# Designing a minibinder against a MerR family transcriptional regulator

The target is a MerR family transcriptional regulator from the Terrabacteria group.

Target sequence: MNYTIGQLSEMMNISTYTLRYYEKEGLLPFVKRNSNGIRVFDESDFEFLHVIHCLKKTGMSIKEIRTFIDWTKEGDASIQKRHDMFLERKREVDKQIAELELYRECIEFKCGYYQKALEAGSEDVHRNSDGPESKMPLGNLTKFNNRRNP

Starting binder sequence: MKITVRELYRLVDERFDSVVEQNAELGEEVAQLPIVQELSAILDTLEEILIELKKNGIDDATEN

The predicted pose of the binder on its target:
């Protein structure tokens, strides 16, 4: 199935000027031109754009992404390089997730804390309680550099 | 001097490429330059015109 740049732009939520820039920079090496010189896209371009998006969101520059694209042209000779690159991207993503999980723990604690205070009509419900709804464990507090001292 | 829509498209597309090359030092920020965005918007419009002409069987020719 062939697509126009406008169709690709709407389906991928990427501006047409960015798509033209990507093609110019060699990130979409198989894009064809019709007899009018207009770019014509197919489903393989969606796959490239999806990978480009993931690599950008995990911190790769356009130049680094182009290096990956160039490796795909080398075929099997570059499989190890491509695999190593994605292992590093996975490691970086896993690190970011772990940091967000720590922040979520703090937020979820506060959600529970205030839910109990609302049910009781006062934060005083927490005054003499050491349960998980009233006090965050010390280990979690030291992770967040929390300056609040009871 | 008269040009066809197809010829204008080619000229604007070449200008787009030239501006990108002239500003390669900016890396990905090149796509955010107002001139790059404007040239791309012109290309979008010209593409729509060329597609519509083809749908209606109209040949894109200059008048002489």
């Amino acid at each position: 199935m062939n697509y126009t740049i406008g169709q690709l732009s709407e389906m991928m939520n990427i501006s047409t000027y960015t798509l033209r820039y990507y093609e110019k920079e060699g990130l979409l090496p198989f894009v064809k031109r019709n007899s009018n010189g207009i770019r014509v896209f197919d489903e393989s371009d969606f796959e490239f754009l999806h990978v480009i998006h993931c690599l950008k969101k995990t911190g790769m520059s356009i130049k680094e992404i182009r290096t990956f694209i160039d490796w795909t042209k080398e075929g099997d000779a570059s499989i190890q390089k491509r695999h190593d690159m994605f292992l590093e991207r996975k490691r970086e993503v896993d690190k970011q997730i772990a940091e967000l999980e720590l922040y979520r723990e703090c937020i979820e604690f506060k959600c529970g804390y205030y839910q109990k205070a609302l049910e009781a009509g006062s934060e005083d419900v927490h005054r003499n309680s050491d349960g998980p709804e009233s006090k965050m464990p010390l280990g979690n507090l030291t992770k967040f550099n929390n300056r609040r001292n009871p | 001097m008269k040009i066809t829509v197809r010829e204008l498209y080619r000229l604007v597309d070449e200008r787009f490429d030239s501006v990108v090359e002239q500003n390669a030092e900016l890396g990905e920020e090149v796509a955010q330059l107002p001139i790059v965005q404007e040239l791309s918007a012109i290309l979008d419009t010209l593409e729509e015109i060329l597609i519509e002409l083809k749908k209606n069987g109209i040949d894109d020719a200059t008048e002489n």

Every structure and every verdict on binding here comes from computation, not from experiment.

Mutant 1. The starting binder is the first template, the design that is edited until a better one replaces it. It receives F to V at position 16 and D to Y at position 17, in helix 1, where F16 rests against target R20 and Y21 and D17 against target K24. For this mutant, the predicted affinity declines sharply. The binder cannot be placed on the target with confidence. Valine may be too small to replace the aromatic ring, but the effects of the two edits cannot be separated.

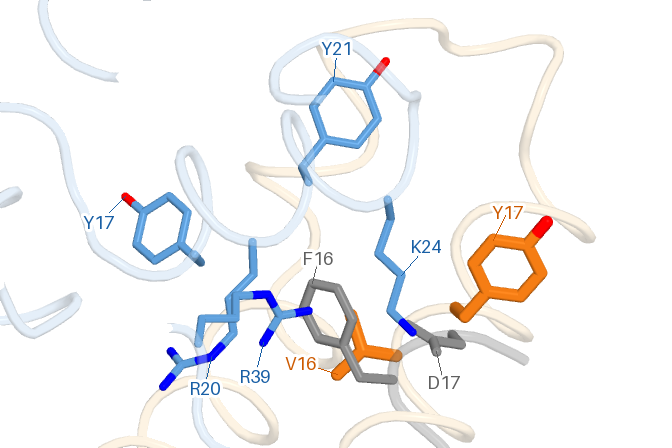
F to V at position 16 and D to Y at position 17, with old side chains in gray, new ones in orange, and target Y17, R20, Y21, K24 and R39 in blue. Throughout, dashed lines are the polar contacts of just the one model drawn; some don't hold up in repeat predictions, and the text doesn't count them.

Mutant 2. The edits are S to F at position 40 and D to H at position 44, in helix 3. Binder S40 hydrogen bonds to target T16, R20 and the Y17 backbone, while D44 hydrogen bonds to T16 and forms a salt bridge with R20. Modelled engagement of the target wanes. F40 only leans on target Y17, H44 touches target G6, and R20 pairs with binder D13 and D17. Losing the polar network around T16 and R20 is the likely cost.

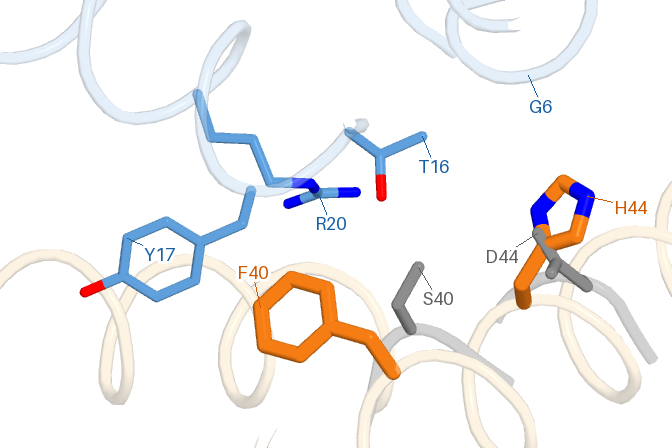
S to F at position 40 and D to H at position 44, with the old binder laid onto the new pose, near target G6, T16, Y17 and R20.

Mutant 3. The edit is Y to G at position 9, in helix 1, where the tyrosine lies over target G37 and I38. For this binder, computed association is disfavored relative to the template. G9 makes no lasting contact with the target. Glycine probably leaves that patch uncovered, and its flexibility may also loosen the helix.

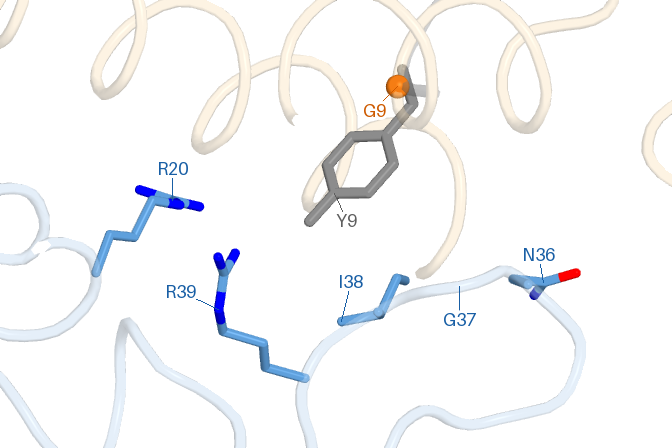
Y to G at position 9, with target R20, N36, G37, I38 and R39.

Mutant 4. The edit is L to K at position 50, a helix 3 residue that touches target I38. The predicted affinity falls. K50 reaches both N36 and I38 of the target, so contact itself is not lost. A charged side chain is presumably a poorer neighbor than leucine for the nonpolar isoleucine.

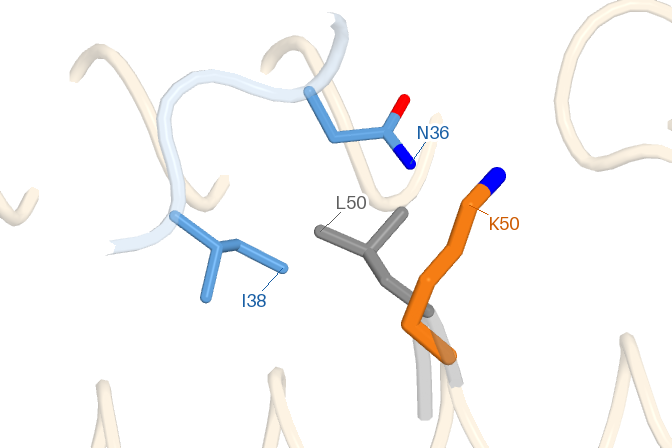
L to K at position 50, beside target N36 and I38.

Mutant 5. The edits are G to L at position 27 and Q to L at position 37. Binder G27, in the loop before helix 2, hydrogen bonds through its backbone to target Y21, and Q37, in helix 3, lies against target Y17 and hydrogen bonds to it. Engagement is predicted to weaken greatly, and no reliable bound arrangement emerges. Leucine cannot make glutamine's side-chain hydrogen bond and may crowd the loop, so either edit could be responsible.

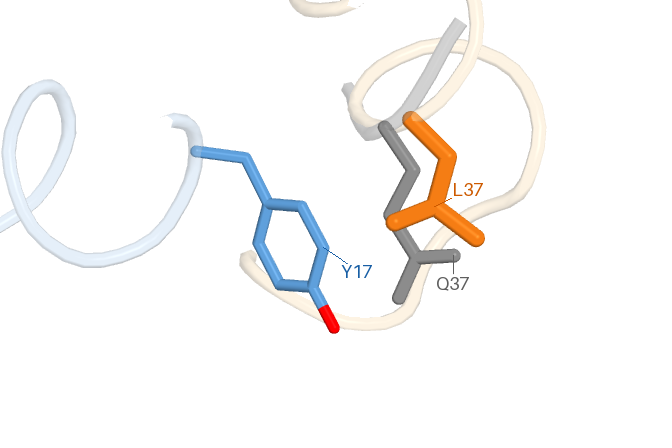
Q to L at position 37, beside target Y17.

Mutant 6. The edit is R to K at position 6, in helix 1, where the arginine touches and hydrogen bonds to target N36. Modelled association is on par with the template, which is kept. K6 still touches N36 and now hydrogen bonds to the backbone of target S35. One long, positive side chain seems able to stand in for the other.

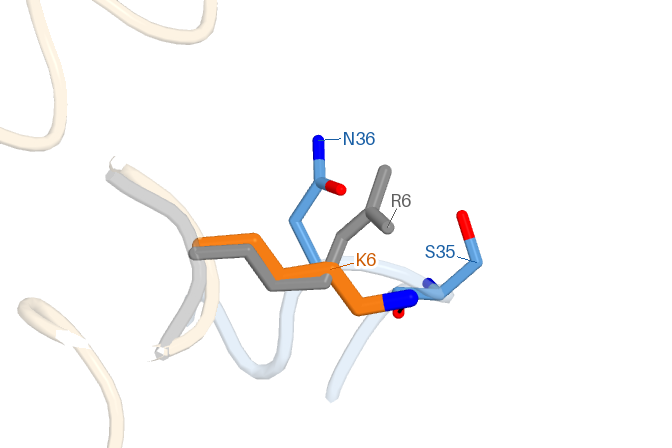
R to K at position 6, with target S35 and N36.

Mutant 7. The edit is D to A at position 13, in helix 1, where the aspartate forms salt bridges with target R33 and R39. The predicted affinity holds steady, and the template stays. A13 has no persistent target contact, and binder F16 loses touch with target Y21. Salt bridges often repay little more than the cost of taking water from their charges, and alanine suits a helix, which may explain the tolerance.

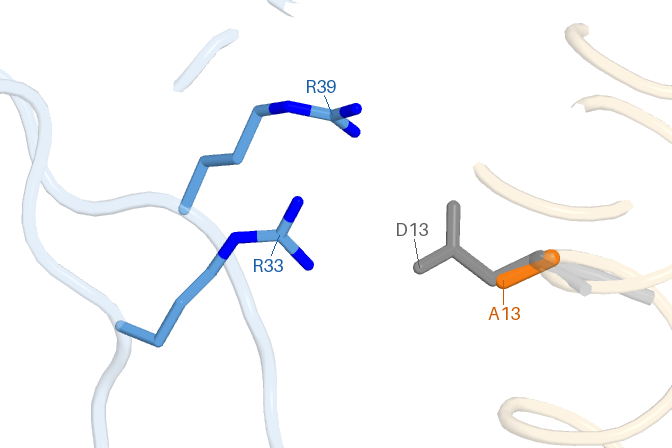
D to A at position 13, with target R33 and R39.

Mutant 8. The edit is R to I at position 6, replacing the arginine that hydrogen bonds to target N36. Computed engagement is essentially unchanged, so the template keeps R6. I6 rests against N36 without a hydrogen bond. Taken with mutant 6, this suggests that neither the charge nor the bond matters much here.

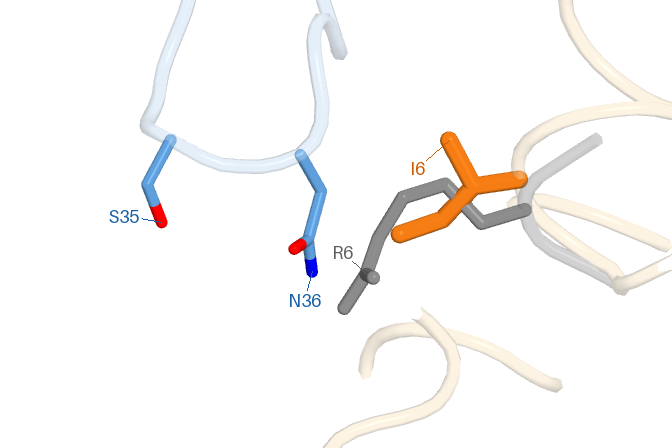
R to I at position 6, with target S35 and N36.

Mutant 9. The edits are E to I at position 28 and Q to F at position 37. Binder E28, in helix 2, forms a salt bridge with target K56, touches target I62 and makes a backbone hydrogen bond to target Y21, while Q37 bonds to target Y17. Predicted association is strongly disfavored relative to the template. The modelled complex is too uncertain to read. Both edits remove polar groups that have target partners, a plausible cause that cannot be assigned to either alone.

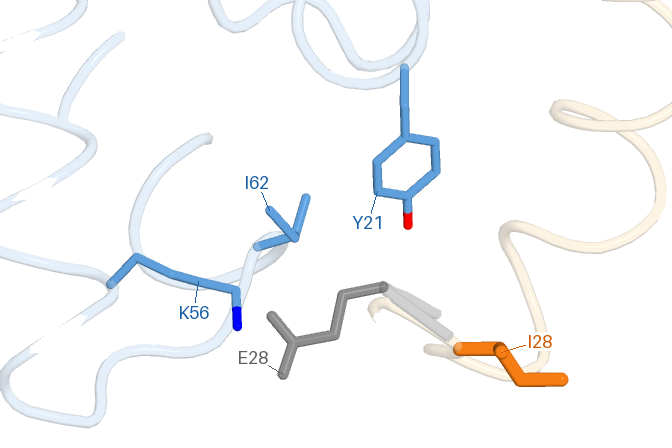
E to I at position 28, with target Y21, K56 and I62.

Mutant 10. The edit is G to A at position 27, the loop residue whose backbone bonds to target Y21. The expected affinity declines. A27 keeps that bond, but binder A31 shifts its contact from target Y21 to Y17. Glycine allows backbone angles that other residues resist, so even a methyl group may alter how helix 2 sits.

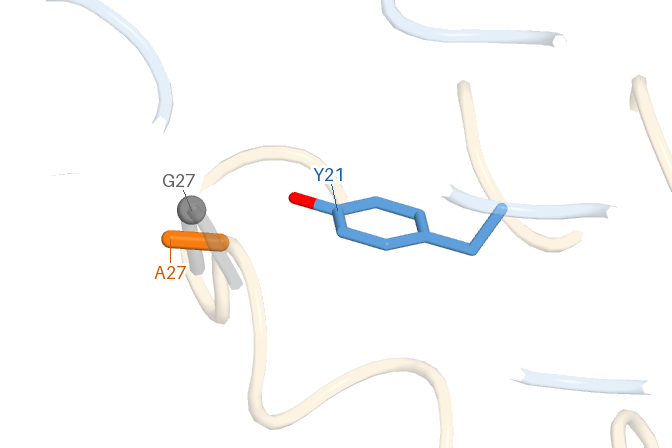
G to A at position 27, beside target Y21.

Mutant 11. The edit is I to M at position 51, in helix 3, where the isoleucine only grazes target T4. Modelled engagement stays about the same, and the edit is not kept. M51 is just as marginal a neighbor of T4, so this position probably contributes little to the interface.

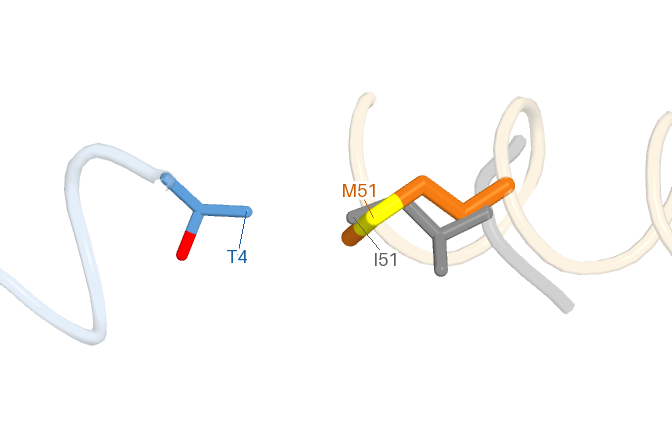
I to M at position 51, near target T4.

Mutant 12. The edits are D to K at position 17 and G to I at position 27. Binder D17 lies against target K24, and the G27 backbone bonds to target Y21. Computed association is far less favorable than for the template, with no trustworthy placement of the binder. Lysine may repel K24, and branched isoleucine may strain the loop. The latter fits mutant 10, though neither edit is isolated here.

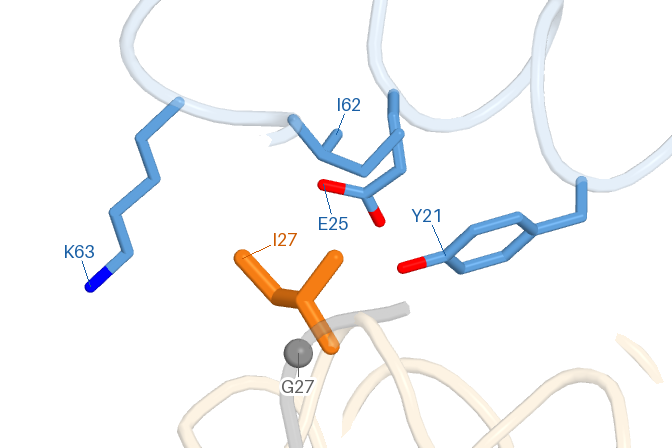
G to I at position 27, with target Y21, E25, I62 and K63.

Mutant 13. The edit is E to I at position 63, in the binder's C-terminal tail, where the glutamate has no regular contact with the target. The predicted affinity improves, and this mutant becomes the template. I63 has no regular target partner either, so the contacts do not explain the gain.

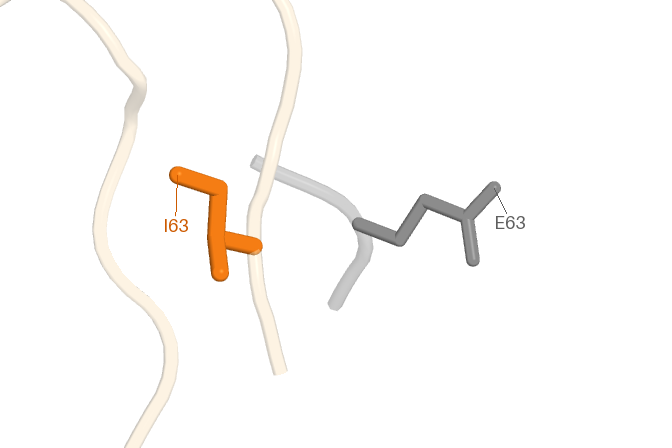
E to I at position 63, with the old binder laid onto the new pose and no target residue close enough to draw.

Mutant 14. The edit is E to D at position 47, in helix 3, where the glutamate forms a salt bridge with target R20 and lies against target I38. Predicted engagement drops steeply. D47 keeps the salt bridge but no longer touches I38. Binder Y9 also loses I38, and binder L50 loses a contact with target N36. Since the charge is the same, glutamate's extra methylene appears to matter, letting it reach R20 while covering I38.

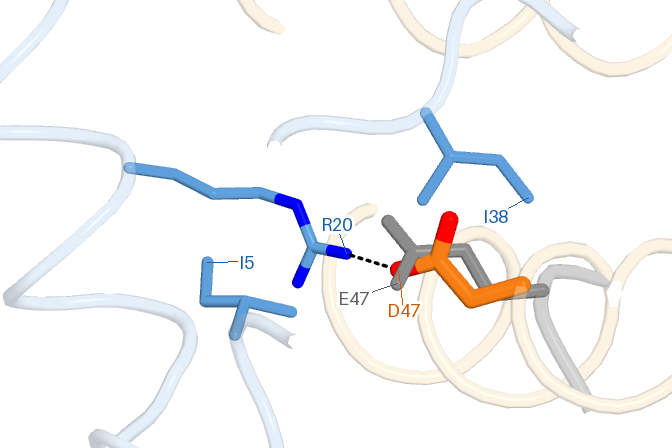
E to D at position 47, with target I5, R20 and I38.

Mutant 15. The edits are V to M at position 30 and D to T at position 44. Binder V30, in helix 2, touches target Y21, and D44 bonds to target T16 and pairs with target R20. Modelled association is heavily disfavored relative to the template. M30 still touches Y21, but binder F16 and A31 no longer do, and T44 retains only a hydrogen bond to R20. Crowding around Y21 and the loss of aspartate's interactions could both contribute.

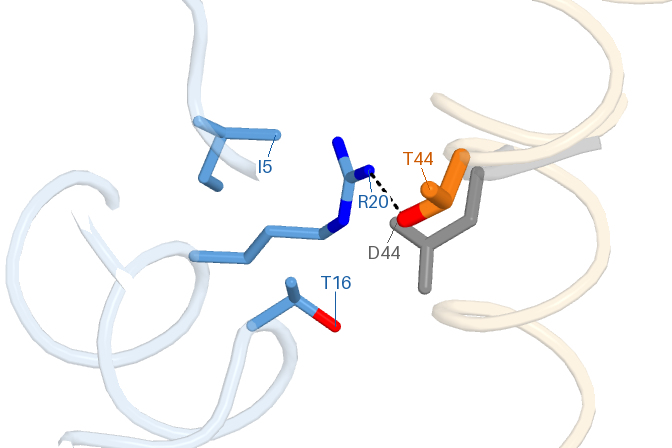
D to T at position 44, with target I5, T16 and R20.

Mutant 16. The edit is L to M at position 43, in helix 3, where the leucine sits against target R20. The computed affinity rises, and M43 joins I63 in the template. Methionine touches the same arginine, so no new partner accounts for the gain. Its flexible, unbranched chain may fit more closely along R20.

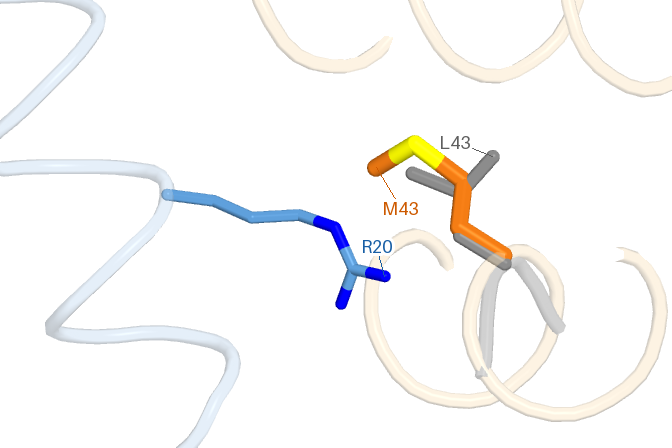
L to M at position 43, beside target R20.

Mutant 17. The edits are E to D at position 21, in helix 1, and A to T at position 31, in helix 2. Binder E21 only brushes target K24, and A31 touches target Y21. Engagement is predicted to intensify, and both edits enter the template. D21 forms a salt bridge with K24, despite lying near the like charge of target E25. T31 touches both target Y17 and Y21, and binder E28 gains contact with target Y22. The new ion pair, the fuller packing among the tyrosines, or both may be responsible.

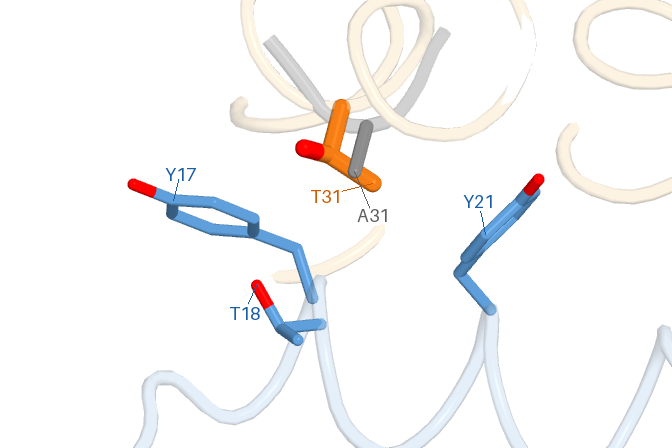
A to T at position 31, with target Y17, T18 and Y21.

Mutant 17 is the best design overall and is predicted to bind far better than the start. It carries E to D at position 21, A to T at position 31, L to M at position 43 and E to I at position 63.

Final binder sequence: MKITVRELYRLVDERFDSVVDQNAELGEEVTQLPIVQELSAIMDTLEEILIELKKNGIDDATIN

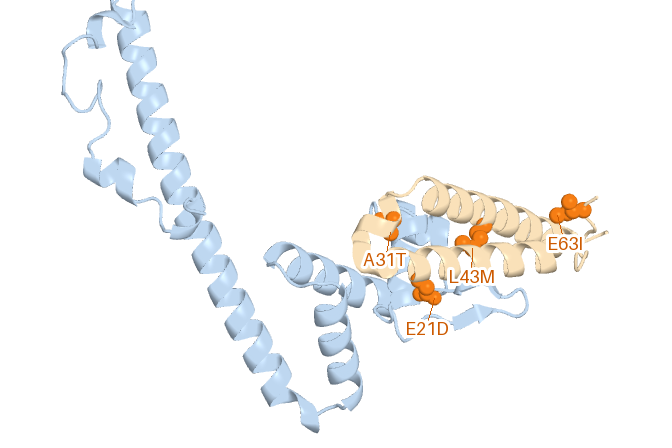
The whole final complex, with the target in pale blue, the binder in pale orange and the side chains that differ from the start as orange spheres.

The predictions favor a binder that surrounds target R20 with both polar and nonpolar partners. Binder S40, D44 and E47 supply hydrogen bonds and negative charge, while F16 and M43 lie alongside, with methionine preferred to leucine at 43. Target I38 is best covered by an aromatic residue at binder position 9, a nonpolar one at 50 and the full length of glutamate at 47.

Around target Y17 and Y21, the favored binder keeps glycine at 27, polar E28 and Q37, and compact V30. T31 is favored together with D21, which faces target K24, though the two are tested only as a pair. Binder positions 6, 13 and 51 tolerate the edits tried, and I63 helps for no evident interface reason.

The predictions argue against shortening binder E47, stripping the ring from Y9, putting lysine at 50 or giving position 27 a side chain. On the less direct evidence of paired edits, they also discourage changing F16 and D17, or trading the polar contacts at 28, 37, 40 and 44 for side chains that cannot make them.